# Reshaping a Nanobody Against a DUF503 Domain-Containing Protein

The target is a DUF503 domain-containing protein from Syntrophomonadaceae, and the binder is a nanobody, a single antibody domain that meets its target mainly through three loops, CDR1, CDR2 and CDR3. Residues are numbered sequentially along each chain as shown.

Target sequence: MYVVYGKITLFLPYCSSLKEKRKIVLSIVDRVRKRFNVSIAEVDDHELWQRCSLGFAAVTAKHAEIESIIEAVYSSMDRHINQLQILSFHYDITRPSDK

Starting binder sequence: QVQLVESGGGLVQAGGSLRLSCAASGRTSSITSMGWFRQAPGKEREFVAAIKLLSGKTYYADSVKGRFTISRDNAKNTVYLQMNSLKPEDTAVYYCAAKPPGRNVYRPDEYNYWGQGTQVTVSS

Predicted structure:
């Protein structure tokens, strides 16, 4: 069993309200969830219009699926390339096999 | 955040071989691909080869297919470029590069981390 998890920090240079930010964030979150069973949410910078910190985590039985999950999370943000910049994208992989 | 150190460059006669190494250190969990670019004097930096670190999928410029092989050792956070059948036109500074998630391994502007470069000179 594999757990992939990470944190993404976004800059939204044209965002002018929290309502506008939430619309972008929901679009990202909904697209990720359509393809994979991924937990994803805003985890910091909630009050900032032009910053967004997203955390994500997923479980999979297949090592080969990890790359697909990471690329799906990235792709959901890339669809908004005209509205955001990815400042950082950090992930890690753990095997909870200590039984 | 990620440092890249190349090694293995040098002078070799045409038809010879070299093996380049690139060791990655620092926050390597922020990258998903590593690759090699080269730049000859007065030319733009061009793509040579790339490897996806998780799947092992490889990509090559047409000019090096069949002659160059990219490989990885994830335990050492190192990628290698085996260069066989070298030609004088392969003479360049070879740069190791690493990129975050994204689809286009061919574009240098998608790579966030770069090594200092290692000179490869192929004499006729």
């Amino acid at each position: 069993m594999y757990v992939v998890y990470g944190k993404i920090t976004l800059f939204l240079p044209y965002c002018s309200s929290l309502k506008e930010k939430r619309k972008i964030v929901l679009s990202i979150v909904d697209r990720v969830r359509k393809r994979f069973n991924v937990s994803i949410a805003e985890v910091d910078d909630h009050e900032l219009w032009q910053r967004c910190s997203l955390g994500f985590a997923a479980v999979t039985a297949k090592h080969a699926e990890i790359e697909s999950i990471i690329e799906a999370v990235y792709s959901s943000m890339d669809r908004h390339i005209n509205q955001l910049q990815i400042l950082s994208f950090h992930y890690d992989i753990t095997r909870p096999s200590d039984k | 955040q990620v440092q890249l150190v190349e090694s293995g460059g040098g002078l070799v006669q045409a038809g010879g071989s070299l093996r380049l190494s690139c060791a990655a250190s620092g926050r390597t969990s922020s990258i998903t691909s590593m690759g090699w670019f080269r730049q000859a004097p007065g030319k733009e930096r061009e793509f040579v080869a790339a490897i996806k670190l998780l799947s092992g999928k490889t990509y090559y410029a047409d000019s090096v297919k069949g002659r160059f092989t990219i490989s990885r050792d994830n335990a050492k956070n190192t990628v290698y470029l085996q260069m066989n059948s070298l030609k004088p036109e392969d003479t360049a500074v070879y740069y190791c590069a690493a990129k975050p998630p994204g689809r286009n391994v061919y574009r240098p502007d998608e790579y966030n981390y770069w090594g200092q470069g290692t000179q490869v000179t192929v004499s006729s």

Every structure and every outcome below was computed, not measured, so real binding could differ from what is described here.

## 1. Threonine 32 to phenylalanine with proline 101 to leucine

The first candidate carried two edits to the binder, threonine 32 to phenylalanine in CDR1 and proline 101 to leucine in CDR3. Together they were predicted to leave a weaker binder, so the starting design remained the working design. The first edit replaced a small polar side chain with a large aromatic one; the second replaced a rigid ring with a flexible nonpolar chain. Neither the working design nor the candidate had a predicted complex clear enough to show what these residues touched. The contacts therefore cannot explain the loss, nor can it be assigned to either edit.

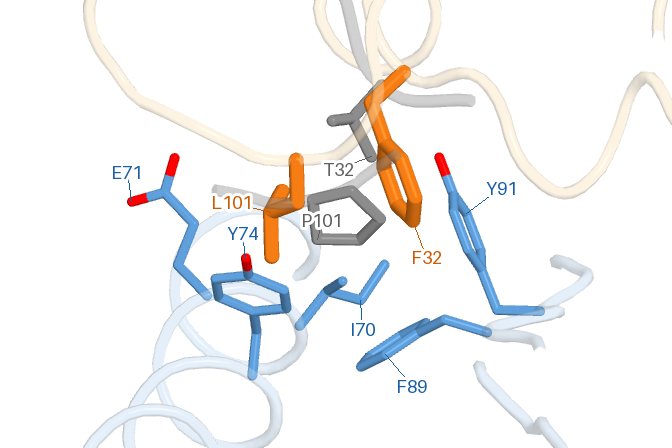
Close-up of threonine 32 to phenylalanine and proline 101 to leucine, with the old side chains gray, the new ones orange, and target residues Ile70, Glu71, Tyr74, Phe89 and Tyr91 blue. The close-ups each come from a single predicted structure, whose polar contacts are dashed; some don't hold up in repeat predictions, and the text doesn't count them.

## 2. Lysine 52 to phenylalanine with valine 105 to leucine

The next candidate paired lysine 52 to phenylalanine in CDR2 with valine 105 to leucine in CDR3. Against the target, the pair was expected to make for a worse binder, and the working design stayed as it was. The edit at 52 was drastic, trading a long, positively charged side chain for an uncharged aromatic one. The edit at 105 merely enlarged a nonpolar side chain. Once more, no dependable contacts could be read before or after, so the cause stayed open and the two edits could not be separated.

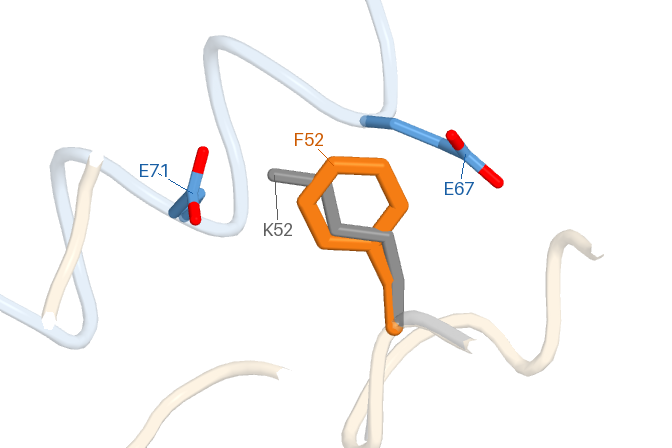
Close-up of lysine 52 to phenylalanine, with the old binder laid onto the new pose and target residues Glu67 and Glu71 shown.

## 3. Serine 29 to aspartate with proline 101 to valine

This candidate combined serine 29 to aspartate in CDR1 with proline 101 to valine in CDR3. Owing to these edits, the complex was predicted to weaken, and neither was carried forward. Aspartate brought a negative charge to a position that had held a small neutral residue. Valine kept position 101 nonpolar but gave up proline's ring. The predicted poses were still too uncertain to say what either residue did at the interface, so any explanation would be a guess.

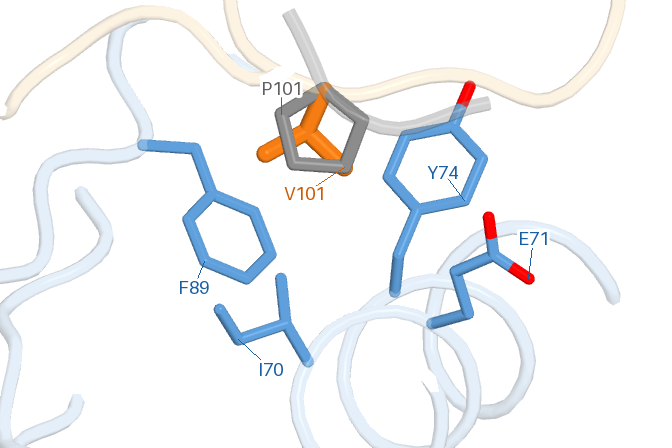
Close-up of proline 101 to valine, with target residues Ile70, Glu71, Tyr74 and Phe89 shown.

## 4. Serine 29 to glycine with threonine 32 to isoleucine

Both edits here fell in CDR1: serine 29 to glycine and threonine 32 to isoleucine. They were predicted to leave a stronger binder, and the candidate became the new working design. Its contacts could now be read. The backbone of the binder's Gly29 hydrogen-bonded with the backbone of the target's Tyr91, which lies in a strand. Ile32 rested against Ile70 and Glu71 on a target helix. A plausible reason for the gain is that isoleucine, being nonpolar, suits Ile70 better than threonine did. However, the earlier contacts were unknown, and neither edit was tested alone.

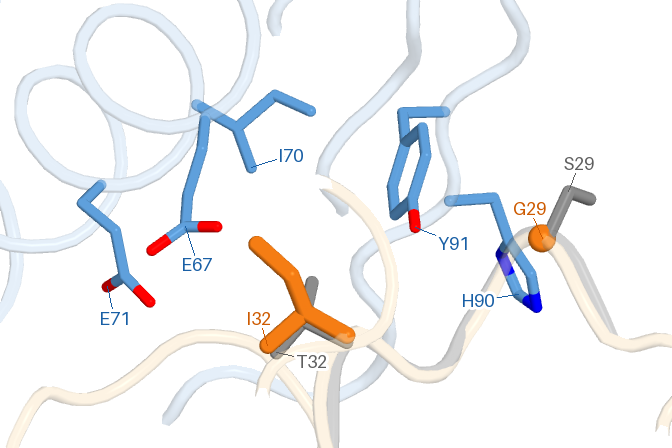
Close-up of threonine 32 to isoleucine and serine 29 to glycine, with target residues Glu67, Ile70, Glu71, His90 and Tyr91 shown.

## 5. Glycine 102 to serine

A single edit in CDR3, glycine 102 to serine, came next. Against the target, it was predicted to make for a worse binder, so Gly102 was kept. In the working design, the backbone of Gly102 hydrogen-bonded to the target's Glu71. With serine, the pose was no longer clear enough to tell whether that bond survived. Serine is small, but it still adds a side chain where glycine has none, and that extra bulk may have disturbed a close backbone contact.

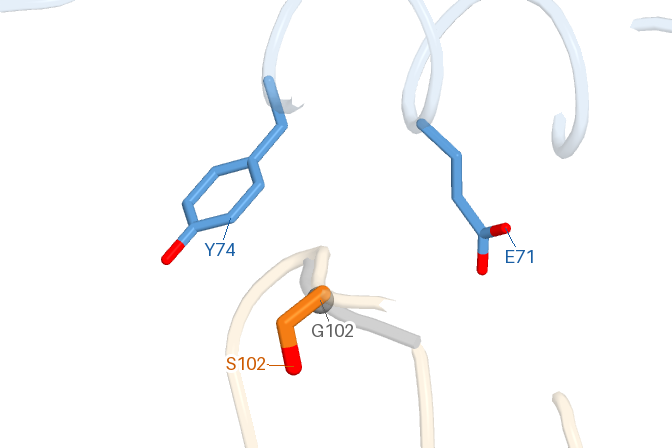
Close-up of glycine 102 to serine, with target residues Glu71 and Tyr74 shown.

## 6. Lysine 52 to aspartate

This candidate changed lysine 52 to aspartate in CDR2. Owing to the edit, the complex was predicted to weaken greatly, and the working design kept its lysine. Lys52 had lain against the target's Glu67 and formed a salt bridge with Glu71, both on the same helix. Aspartate reversed the charge, and its own contacts could not be read with confidence. The likely reason is simple: a negative side chain facing two negative glutamates should be repelled where a positive one was attracted.

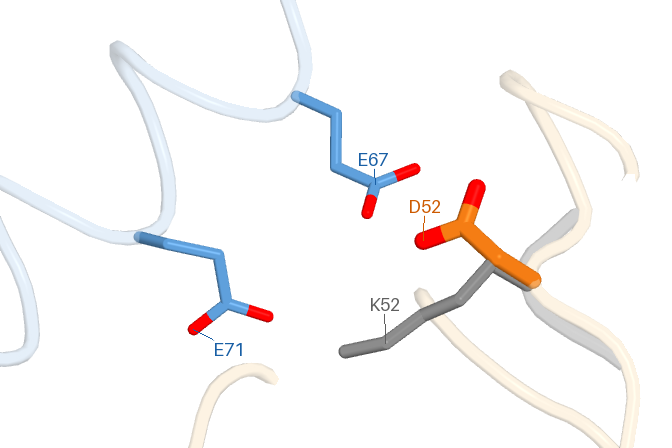
Close-up of lysine 52 to aspartate, with the variant laid onto the earlier pose and target residues Glu67 and Glu71 shown.

## 7. Lysine 52 to phenylalanine

Lysine 52 to phenylalanine returned, this time alone and in the improved working design. It was predicted to leave a weaker binder, though the drop was not as large as the one with aspartate, and it was not adopted. Phenylalanine could still offer bulk beside Glu67, but it has no charge with which to replace the salt bridge to Glu71. No reliable contacts were seen for it. Losing an attraction, without adding a repulsion, would fit a loss smaller than aspartate's.

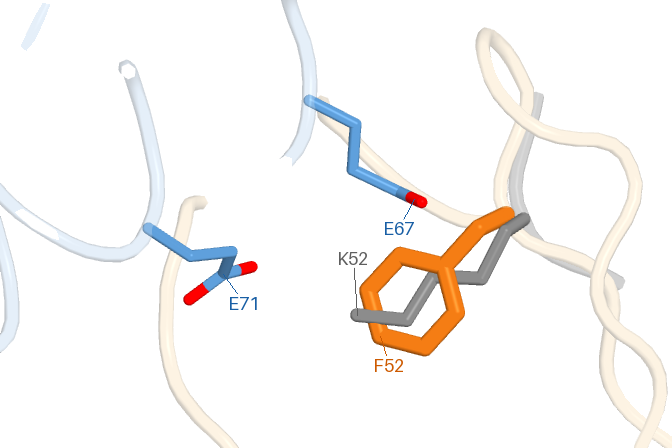
Close-up of lysine 52 to phenylalanine, with target residues Glu67 and Glu71 shown.

## 8. Leucine 54 to glutamine

The edit here was leucine 54 to glutamine, also in CDR2. Against the target, it was predicted to make for a much worse binder, and Leu54 stayed. That leucine had packed against Glu67 on the helix and Ile93 on a neighboring strand. Glutamine is of similar size but polar, and its pose was too unclear to show any replacement contacts. The loss may reflect the cost of placing a polar side chain beside nonpolar Ile93.

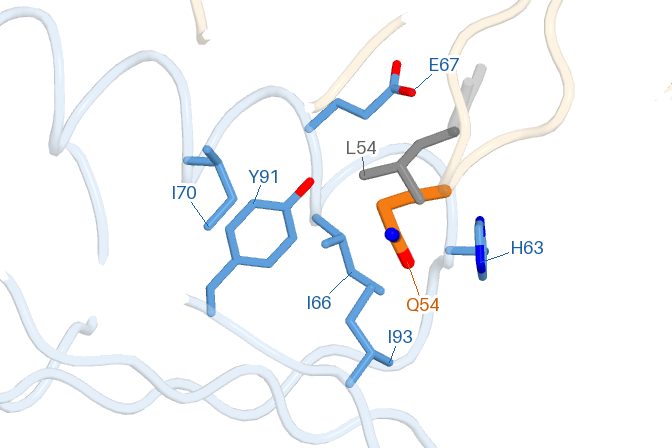
Close-up of leucine 54 to glutamine, with target residues His63, Ile66, Glu67, Ile70, Tyr91 and Ile93 shown.

## 9. Arginine 27 to histidine

Arginine 27 to histidine altered the start of CDR1. Owing to this edit, the complex was expected to stay about as strong as before, and the working design retained Arg27. The arginine had packed against the target's His90, whereas the histidine made no lasting contact with the target. Since losing that contact cost almost nothing in the prediction, Arg27 probably contributed little to binding in this design.

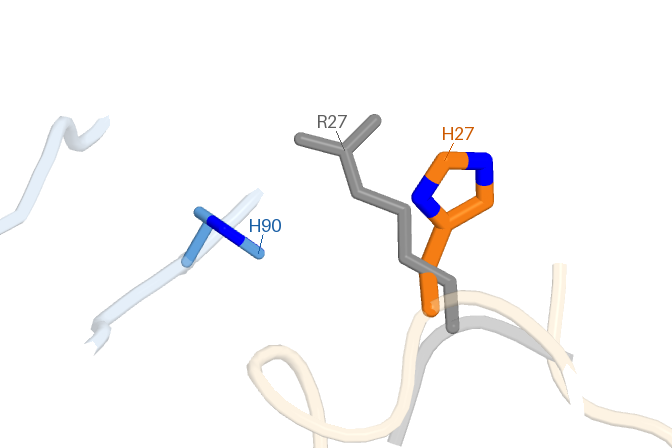
Close-up of arginine 27 to histidine, with target residue His90 shown.

## 10. Lysine 52 to arginine

Position 52 was edited again, from lysine 52 to arginine. The change was predicted to leave a much stronger binder, and it was carried forward into a new working design. Lysine had formed a salt bridge with Glu71 alone. Arginine bridged both Glu67 and Glu71 while still packing against Glu67. Elsewhere, the binder's Arg103 in CDR3 gained a salt bridge with Glu67. Arginine keeps the positive charge but spreads it over a larger group, which may help it serve two glutamates at once.

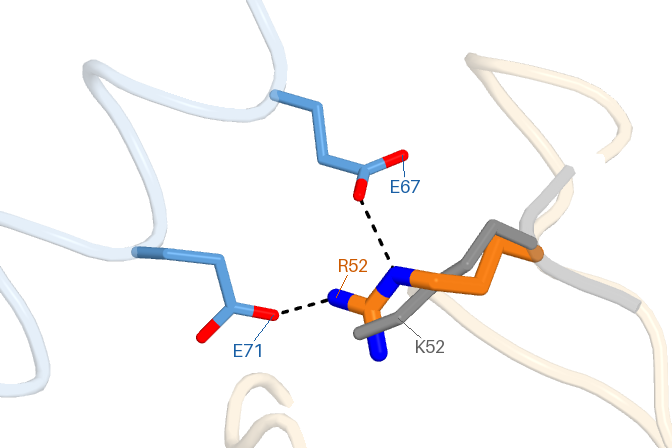
Close-up of lysine 52 to arginine, with target residues Glu67 and Glu71 shown.

## 11. Leucine 54 to isoleucine with serine 55 to asparagine

Two neighboring CDR2 residues changed together: leucine 54 to isoleucine and serine 55 to asparagine. Against the target, the pair was predicted to make for a far worse binder, and both edits were dropped. In the working design, Leu54 packed against Glu67, Tyr91 and Ile93, while Ser55 hydrogen-bonded to Glu67 through both its backbone and its side chain. Neither replacement had a pose clear enough to interpret. Isoleucine preserves the nonpolar character of leucine, so asparagine was the more obvious suspect, but this candidate alone could not settle the matter.

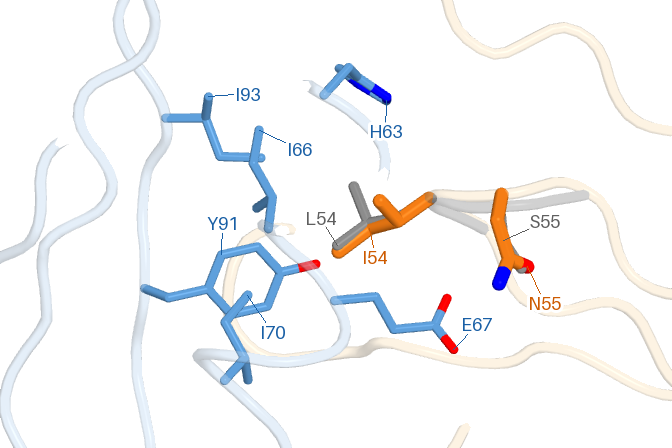
Close-up of leucine 54 to isoleucine and serine 55 to asparagine, with the variant laid onto the earlier pose and target residues His63, Ile66, Glu67, Ile70, Tyr91 and Ile93 shown.

## 12. Serine 55 to asparagine

Here serine 55 to asparagine was made by itself. Owing to the edit, the complex was again predicted to weaken greatly, so Ser55 was kept. This showed that asparagine was enough to cause a large loss without any change at position 54. Asparagine can also form hydrogen bonds, so polarity alone does not account for the result. Its greater size may have upset the paired hydrogen bonds between Ser55 and the target's Glu67, although the new contacts could not be resolved.

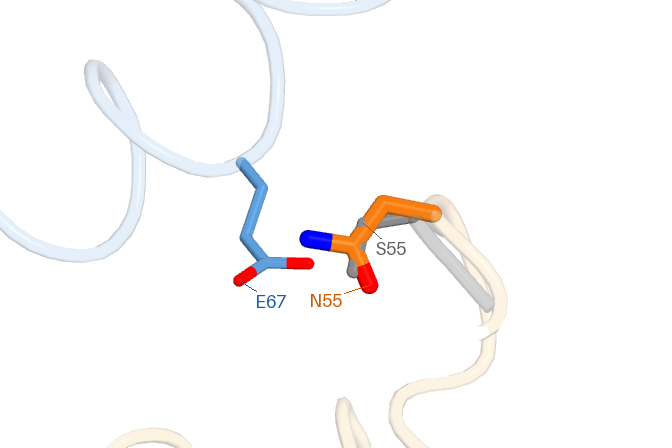
Close-up of serine 55 to asparagine, with the variant laid onto the earlier pose and target residue Glu67 shown.

## 13. Serine 30 to leucine with isoleucine 32 to leucine

This candidate introduced two leucines into CDR1, serine 30 to leucine and isoleucine 32 to leucine. They were predicted to leave a much weaker binder, and the working design did not change. Ser30 had made only glancing contact with the target's Phe89 and His90, while Ile32 packed against Ile70 and Glu71. No contacts could be trusted after the edits. The larger leucine at 30 may have crowded a spot where serine fitted loosely, but the two effects were not separated.

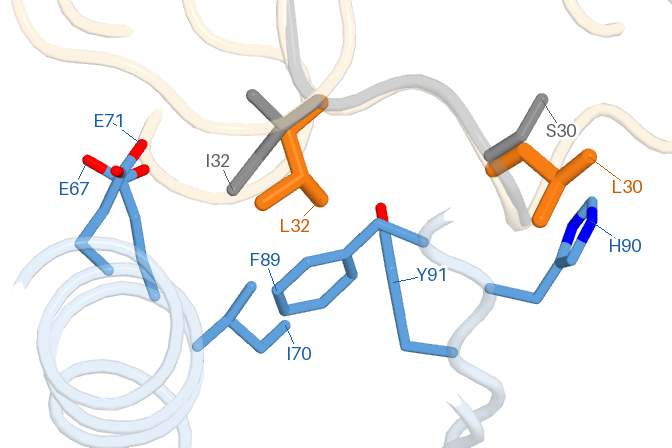
Close-up of isoleucine 32 to leucine and serine 30 to leucine, with the variant laid onto the earlier pose and target residues Glu67, Ile70, Glu71, Phe89, His90 and Tyr91 shown.

## 14. Glycine 29 to leucine with serine 55 to glycine

The edits were glycine 29 to leucine in CDR1 and serine 55 to glycine in CDR2. Against the target, they were predicted to make for a far worse binder, and neither was retained. Gly29 had joined its backbone to that of Tyr91, and Ser55 had held Glu67 with two hydrogen bonds. Glycine has no side chain with which to repeat serine's side-chain bond, which could explain part of the loss. Leucine's bulk at 29 may have contributed too, but the pose was unclear and the shares are unknown.

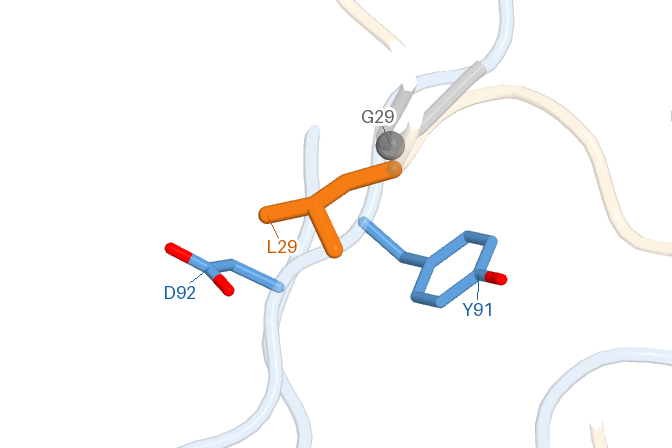
Close-up of glycine 29 to leucine, with the variant laid onto the earlier pose and target residues Tyr91 and Asp92 shown.

## 15. Isoleucine 32 to leucine with leucine 54 to histidine

Isoleucine 32 to leucine was now paired with leucine 54 to histidine. Owing to the two edits, the complex was predicted to weaken greatly, and the working design stood. Yet the contacts were plentiful. Leu32 kept Ile70 and Glu71 and added Tyr91. His54 hydrogen-bonded to His63 and Tyr91 through its side chain and to His63 through its backbone, and it also packed against His63, Ile66 and Tyr91. What it gave up was contact with Glu67 and Ile93. Trading a nonpolar side chain for a polar one may again have been costly, but the contact list does not explain so large a loss.

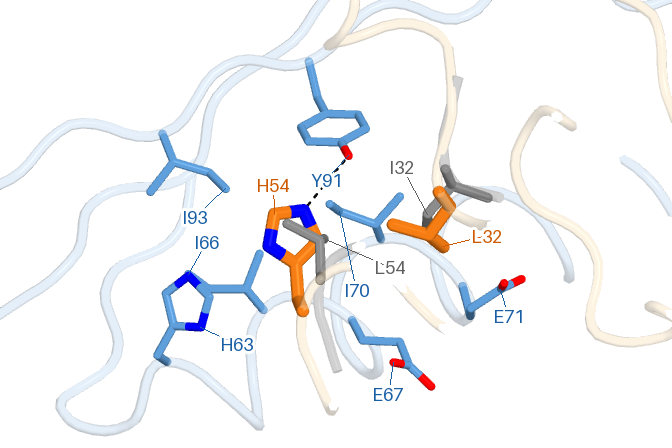
Close-up of leucine 54 to histidine and isoleucine 32 to leucine, with target residues His63, Ile66, Glu67, Ile70, Glu71, Tyr91 and Ile93 shown.

## 16. Serine 30 to threonine with proline 101 to leucine

This candidate joined serine 30 to threonine in CDR1 with proline 101 to leucine in CDR3. The pair was predicted to leave a much weaker binder, so both original residues remained. Pro101 had packed against the target's Ile70, Tyr74 and Phe89, a largely nonpolar patch, while Ser30 only grazed Phe89 and His90. Because leucine is nonpolar as well, a change in polarity cannot explain a loss at 101; proline's compact, rigid shape may matter more. The new pose was unclear, and threonine's share is unknown.

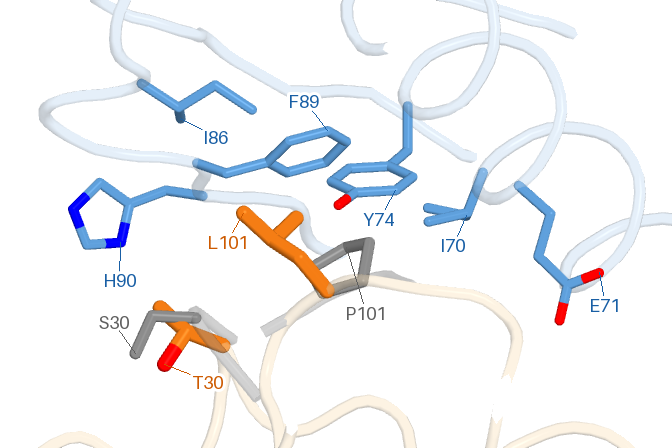
Close-up of proline 101 to leucine and serine 30 to threonine, with target residues Ile70, Glu71, Tyr74, Ile86, Phe89 and His90 shown.

## 17. Leucine 54 to isoleucine with glutamate 110 to lysine

Leucine 54 to isoleucine appeared again, now with glutamate 110 to lysine in CDR3. Against the target, the two edits were predicted to make for a better binder, and the candidate became the working design. Ile54 kept the contacts with Glu67, Tyr91 and Ile93 and added Ile66. Position 110 made no lasting contact with the target either before or after its charge was reversed. The extra nonpolar contact with Ile66 offers a plausible reason for the gain, but a contribution from Lys110 cannot be excluded because the edits were not tested apart.

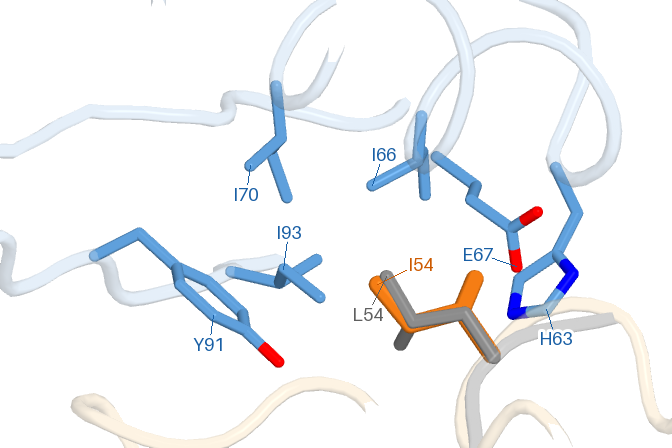
Close-up of leucine 54 to isoleucine, with target residues His63, Ile66, Glu67, Ile70, Tyr91 and Ile93 shown.

## The final design

The best design overall was this last working design, which differs from the start by glycine 29, isoleucine 32, arginine 52, isoleucine 54 and lysine 110. It was predicted to bind far better than the starting design, with moderate confidence in its modelled interface.

Final binder sequence: QVQLVESGGGLVQAGGSLRLSCAASGRTGSIISMGWFRQAPGKEREFVAAIRLISGKTYYADSVKGRFTISRDNAKNTVYLQMNSLKPEDTAVYYCAAKPPGRNVYRPDKYNYWGQGTQVTVSS

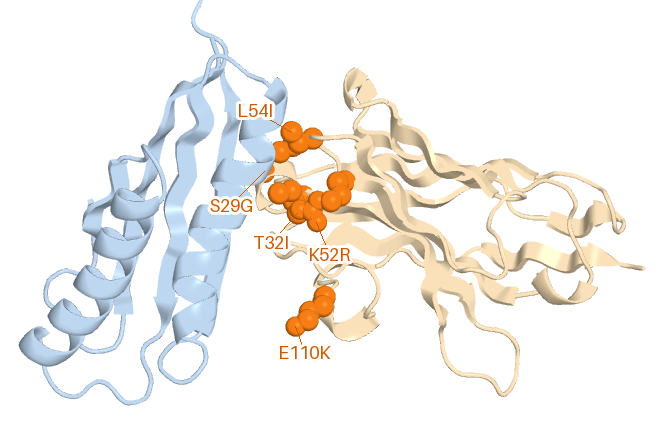
The whole final complex, with the target pale blue, the binder pale orange, and the side chains that differ from the start shown as orange spheres.

## What this target wants from a binder

The predictions favor a binder that spans a target helix, from Ile66 to Tyr74, and the strand residues Phe89 to Ile93. The helix presents two acidic residues, Glu67 and Glu71, beside nonpolar surface.

Position 52 gave the clearest lesson. It favors a positive side chain, with arginine predicted to be much better than lysine. Uncharged phenylalanine was worse, and negative aspartate far worse. Arg103 appears to support the same charge pairing, though it was never edited.

Position 54 favors a nonpolar side chain that can reach Tyr91 and Ile93. Glutamine alone was predicted to be very harmful, and histidine also fared badly, though with a partner edit. Isoleucine was favored only alongside lysine 110, so its advantage over leucine is likely but unproven.

Position 55 favors serine, small and able to hydrogen-bond to Glu67. Asparagine alone was predicted to be far worse, and glycine was part of another large loss. Position 102 favors glycine, whose backbone meets Glu71; even serine was worse.

Other lessons are less certain because the edits came in pairs. Glycine 29 and isoleucine 32 arrived together in a predicted gain, and candidates that replaced either one lost heavily. Proline 101 seems worth keeping against Ile70, Tyr74 and Phe89, since every candidate with leucine or valine there was worse. Serine 30 is best left alone until its replacements are tested singly. Arginine 27 seems the most open to change, as histidine performed about equally well.

In short, the predictions favor positive charge facing Glu67 and Glu71, nonpolar side chains near Ile66, Ile70 and Ile93, and small residues where the loops hydrogen-bond closely to the target. They advise against negative charge at position 52, polar replacements at 54, and added bulk at 55 or 102.